# Designing a minibinder against a Bacillaceae head-tail connector protein

The target was the head-tail connector protein from Bacillaceae.

Target sequence: MKDDLLTLCKRQLRFEIDESDQDEDLNFLIESTKEELIKSGVEDDESKMYKRLVVLMVQKAYEGEETPKNLDKSIQALILKLKSW

Starting binder: NLPDFDNAEDARKALYSIFDLLEKELGIPGPRSAVEKLSLDKLTRFVQAFYEFSDENGRVSLEVYETLREVIKNQ

A model of the two together, with the target as the first chain:
């Protein structure tokens, strides 16, 4: 069982796991998302909820305008649940 | 520019105004008793969160409102 963020992002975006053409771009988005979350008061606590949040934010950044509007609402709620208050 | 406040009374009044609006629109009461005991810093952060996650009309989604209600109650 490997719950590494790259694999999760590839599954969310429907890439084949053994396809590596987008790995560099996805890893960049994963790292920039983590940095953005730290600045928003959300630290990586290794939880499934945190990983889900990163995956959704990477999906939004990767797909851009094609991202479903409901995705924004889910991202917002997860940030608020995970944020340090 | 997000709102800021010099004292807890003003920040609390801002939150009550937000609750009044969202209670009318969404039918769900704001956690006013939980807000009474919060510091100026936390009150300000919650007002700012409502503004940050609101649309151009000052509205937040039901999901965001329910989440913020829970966060405020757990402080």
């Amino acid at each position: 069982m490997k719950d590494d963020l790259l694999t999760l992002c590839k599954r969310q975006l429907r890439f084949e796991i053994d396809e590596s053409d987008q790995d560099e771009d996805l890893n960049f988005l994963i790292e920039s998302t983590k940095e953005e979350l730290i600045k928003s008061g959300v630290e990586d606590d290794e939880s499934k909820m945190y990983k889900r949040l990163v995956v959704l934010m990477v999906q939004k950044a990767y797909e851009g305008e094609e991202t479903p509007k409901n995705l924004d609402k889910s991202i917002q709620a997860l940030i608020l649940k995970l944020k340090s208050w | 520019n997000l709102p800021d406040f010099d004292n807890a009374e003003d920040a609390r009044k801002a939150l009550y105004s937000i609750f009044d609006l969202l209670e009318k629109e969404l039918g769900i009461p704001g956690p006013r008793s939980a807000v009474e005991k919060l510091s100026l810093d936390k009150l300000t952060r919650f007002v700012q969160a409502f503004y940050e996650f609101s649309d151009e009309n000052g509205r937040v989604s039901l999901e965001v409102y329910e989440t913020l209600r829970e966060v405020i109650k757990n402080q």

All structures and binding effects described here were computed, not measured.

1. The first candidate combined A14F and F46V. Binder A14, in helix 1, had no steady target contact, while F46, in helix 3, rested against target W85. The pair was predicted to bind more weakly than the starting design, which remained the running best. No reliable pose emerged. Valine may have been too small to cover the tryptophan, though A14F could also have contributed.

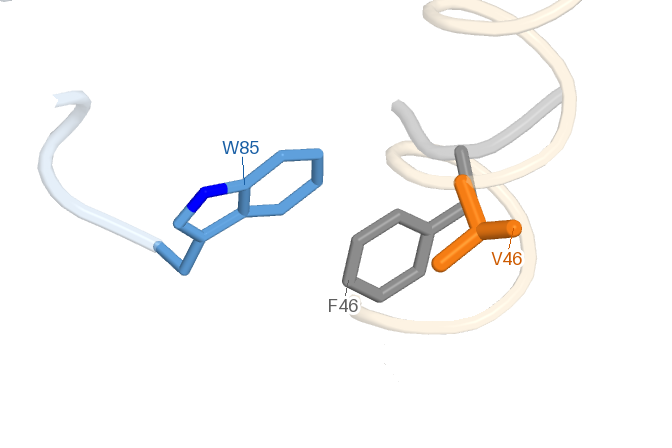
F46V beside target W85, with the old side chain gray, the new one orange and the target blue. Here and below, any dashes link polar atoms that lie close in one sampled model; some don't hold up in repeat predictions, and the text doesn't count them.

2. S61W and V64E changed a binder loop serine touching target K73 and a helix 4 valine touching target Q76. The calculation disfavored them and could not place the binder with confidence. Either a bulky ring in the loop or a charge replacing a nonpolar contact might explain this.

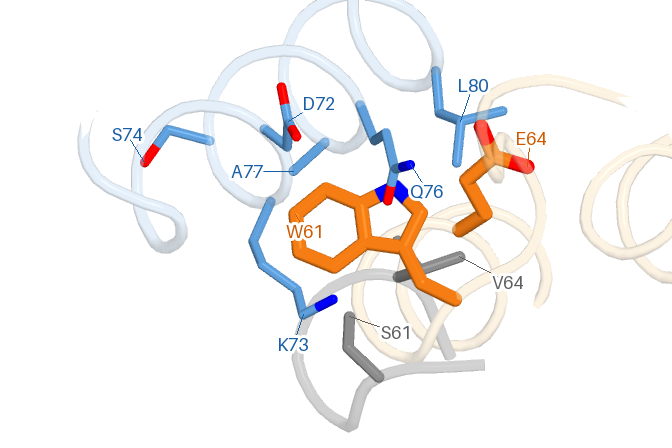
S61W and V64E overlaid on the earlier pose, near target K73 and Q76.

3. E63F and T67V both fell in helix 4, where binder E63 met target A77 and T67 met target L80 and K81. Predicted binding weakened. Both mutations removed polar groups, but without a dependable pose neither could be singled out.

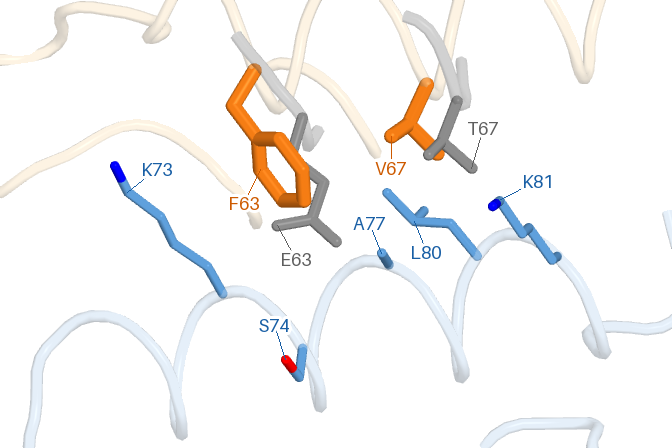
E63F and T67V with target K73, A77, L80 and K81.

4. L38M altered a binder loop residue with no lasting target contact, and F53Y added a hydroxyl to a helix 3 ring lying against target Q76 and L80. Predicted binding was about the same, so the starting design stayed. M38 made no steady contact and Y53 kept the same partners, suggesting that either aromatic ring suited this patch.

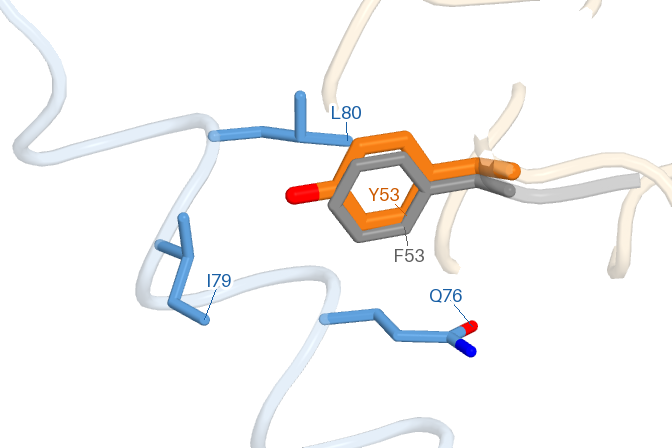
F53Y with target Q76, I79 and L80.

5. Next came R45Q and A49K in helix 3. Both original residues touched target W85, and R45 also hydrogen-bonded to its backbone. This candidate was predicted to bind more tightly and became the running best. Q45 stayed against W85 but hydrogen-bonded to target K83 instead, while K49 reached target L80, K83 and W85. Lysine's long hydrocarbon stem probably covered surface that alanine could not, although the mutations were not tested separately.

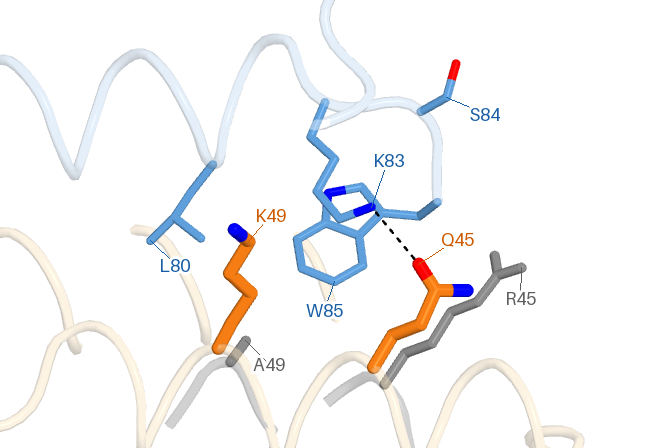
R45Q and A49K with target L80, K83, S84 and W85.

6. F46V shrank a binder residue contacting target W85, while L68F enlarged a helix 4 residue contacting target L80 and W85. The calculation strongly disfavored the combination, leaving the pose uncertain. A ring added at 68 apparently could not replace the one removed at 46.

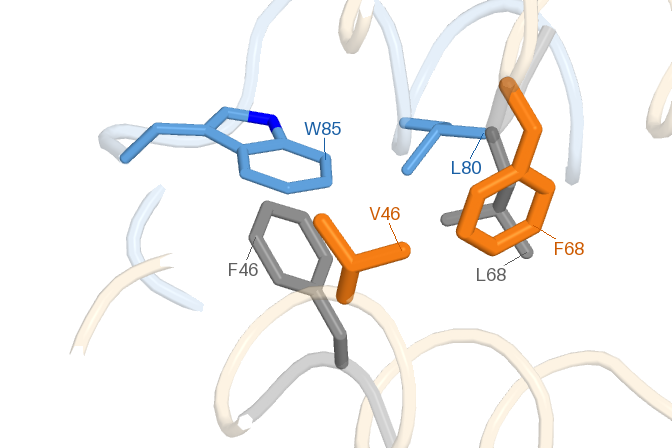
F46V and L68F with target L80 and W85.

7. K49L replaced the binder lysine spanning target L80, K83 and W85, and Q75V replaced the binder's last residue, which only grazed W85. The candidate was predicted to bind far more weakly. No trustworthy complex was available to show why, but branched leucine may have lacked lysine's reach or its charged tip.

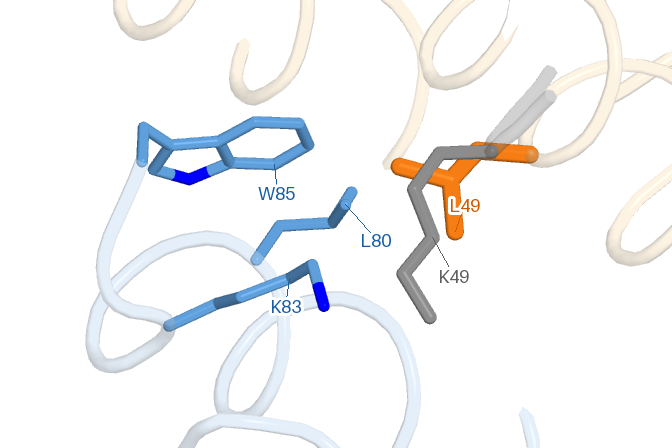
K49L with target L80, K83 and W85.

8. In the running best, binder F53 covered target Q76, I79 and L80, and V71 in helix 4 touched target W85. Mutating them together, as F53K and V71I, gave much weaker predicted binding and no settled pose. Putting a charge against a largely hydrophobic patch was a plausible cause, though the larger isoleucine might also have crowded W85.

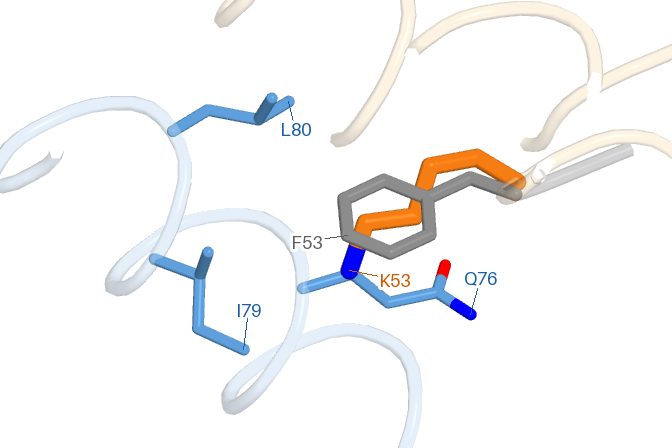
F53K overlaid on the earlier pose, near target Q76, I79 and L80.

9. This candidate carried A8E, T67V and L68F. Binder A8, in helix 1, had no regular target partner; T67 touched target A77, L80 and K81, and L68 touched target L80 and W85. The trio was heavily disfavored by the calculation and could not be placed reliably. It shared L68F with candidate 6, hinting that phenylalanine fitted poorly there.

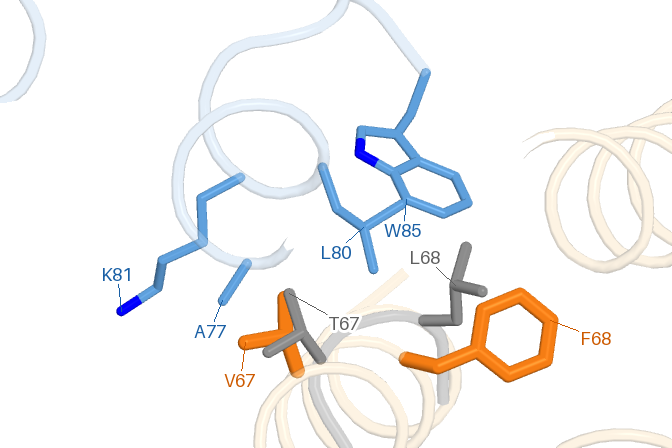
T67V and L68F with target A77, L80, K81 and W85.

10. T67V and L68F returned, at the same sites facing target A77, L80, K81 and W85, now with Q75I at the binder tip that brushed W85. Predicted binding was again far weaker, with the pose unresolved. Suspicion fell on the shared pair, without separating its members.

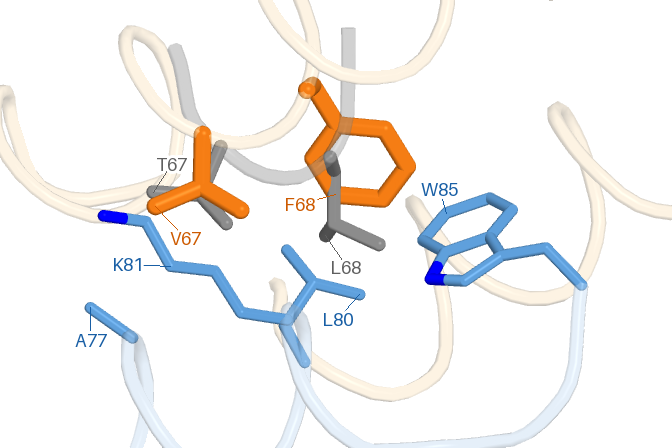
T67V and L68F beside target A77, L80, K81 and W85.

11. S61D changed the binder loop serine touching target K73, and Q75I again changed the glutamine skimming target W85. The calculation favored this pair, making it the running best. D61 still lay against K73, and I75 now rested on W85. Binder K42 also gained contact with W85 and a hydrogen bond to its backbone, while binder V64 reached K73. Better coverage of the tryptophan may have helped, as may a negative charge near the lysine, although D61 formed no salt bridge.

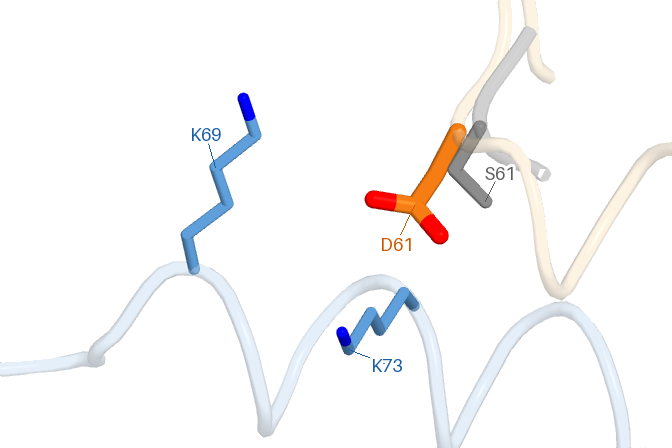
S61D with target K69 and K73.

12. F46V, at the binder ring against target W85, was paired with E66K, at a helix 4 position without steady target contact. This candidate was predicted to bind much more weakly and yielded no credible pose. F46V had now fared poorly in three different combinations, suggesting that the ring mattered.

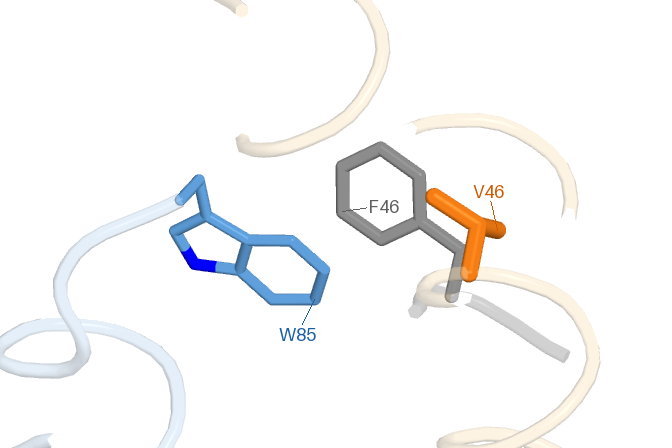
F46V with target W85.

13. A8E and L22Y changed helix 1 residues with no stable target contacts, while T67V changed the binder threonine against target A77, L80 and K81. The result was predicted to bind far more tightly, and all three mutations entered the running best. E8 and Y22 stayed off the interface, V67 touched L80 and K81, and binder E63 gained a salt bridge with target K73. Swapping a hydroxyl for a methyl may have suited L80 and the stem of K81, but the contacts did not reveal which mutation mattered. T67V's earlier setbacks may have reflected its companions, E63F or L68F, or the earlier backgrounds.

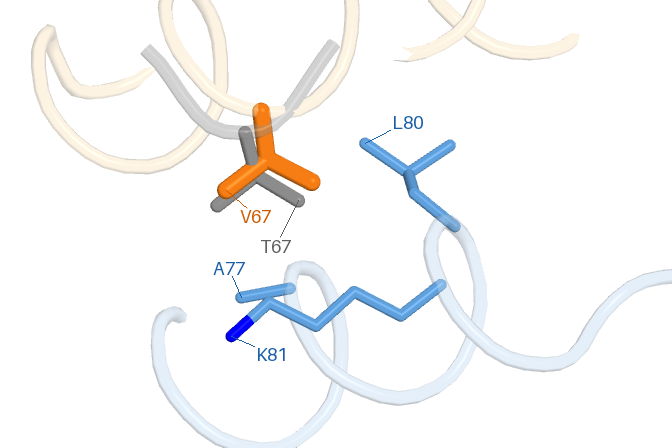
T67V with target A77, L80 and K81.

14. Q45M replaced the binder glutamine that hydrogen-bonded to target K83 and touched W85, and V64I enlarged the valine against target K73 and Q76. Predicted binding fell sharply. M45 kept W85 but lost the hydrogen bond. I64 added target A77 and L80, and binder L68 regained W85, yet binder K49, F53 and I75 lost touch with target K83, I79 and W85, respectively. The local gains seemed to come at the expense of the wider fit.

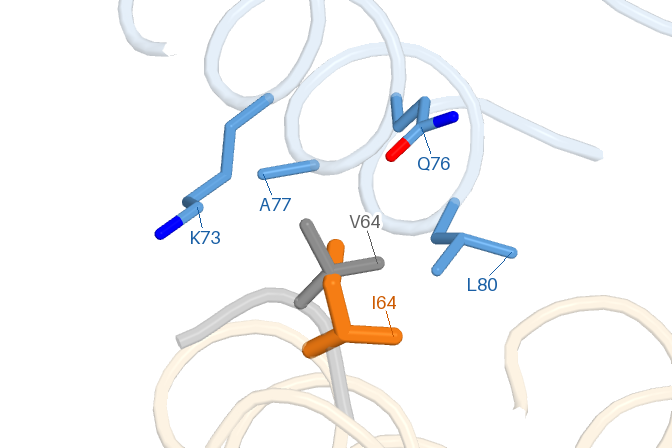
V64I with target K73, Q76, A77 and L80.

15. V64I, at the same site against target K73 and Q76, came next with E63Q, which neutralized the binder's salt-bridge partner for K73. The calculation strongly disfavored this candidate. Q63 merely touched K73, I64 met target K73, A77 and L80, and binder V67 gained A77. Binder Q45 and K49 lost their links to target K83, and F53 lost target I79. The recurring losses suggested that isoleucine nudged helix 3 out of position, though the missing salt bridge could also have mattered.

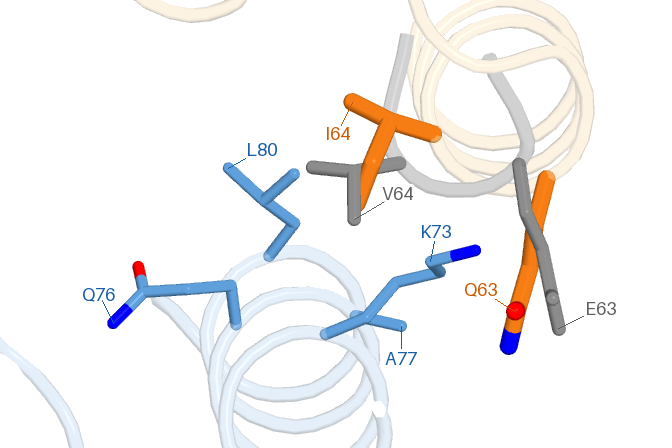
E63Q and V64I with target K73, Q76, A77 and L80.

16. E63F and I75E replaced the binder glutamate paired with target K73 and the isoleucine resting on target W85. The candidate was predicted to bind far more weakly, so the running best stood. There was no reliable pose to inspect, but removing a charge pair and putting a carboxylate at a hydrophobic contact could both have been costly.

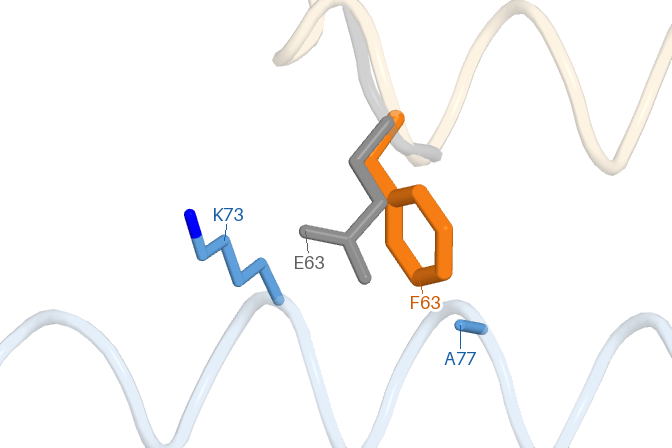
E63F overlaid on the earlier pose, near target K73 and A77.

The best design overall was candidate 13, carrying A8E, L22Y, R45Q, A49K, S61D, T67V and Q75I. It had a confidently modelled interface and was predicted to bind far more tightly than the starting design.

Final binder: NLPDFDNEEDARKALYSIFDLYEKELGIPGPRSAVEKLSLDKLTQFVQKFYEFSDENGRVDLEVYEVLREVIKNI

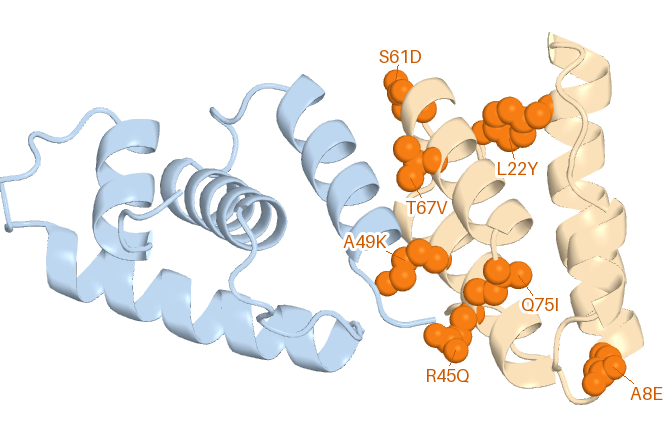
The final complex, with the target pale blue, the binder pale orange and side chains that differ from the start as orange spheres.

The predictions favored a binder that surrounded target L80 and W85 with nonpolar surface from helices 3 and 4. That meant aromatic rings at binder positions 46 and 53, a long lysine at 49, and aliphatic side chains at V67, L68, V71 and the terminal I75. Polar contacts completed the site: binder K42 hydrogen-bonded to the W85 backbone and Q45 to target K83, while acidic D61 and E63 sat against target K73 alongside compact V64.

The calculation disfavored candidates that shrank binder F46, enlarged V64 or L68, put leucine at 49, placed charges at 53, 64 or 75, or removed the polar interactions of Q45 or E63. Because mutations always came in groups, these position-by-position preferences remain inferences. Overall, the predictions favored preserving the fit across both helices over adding bulk at one spot.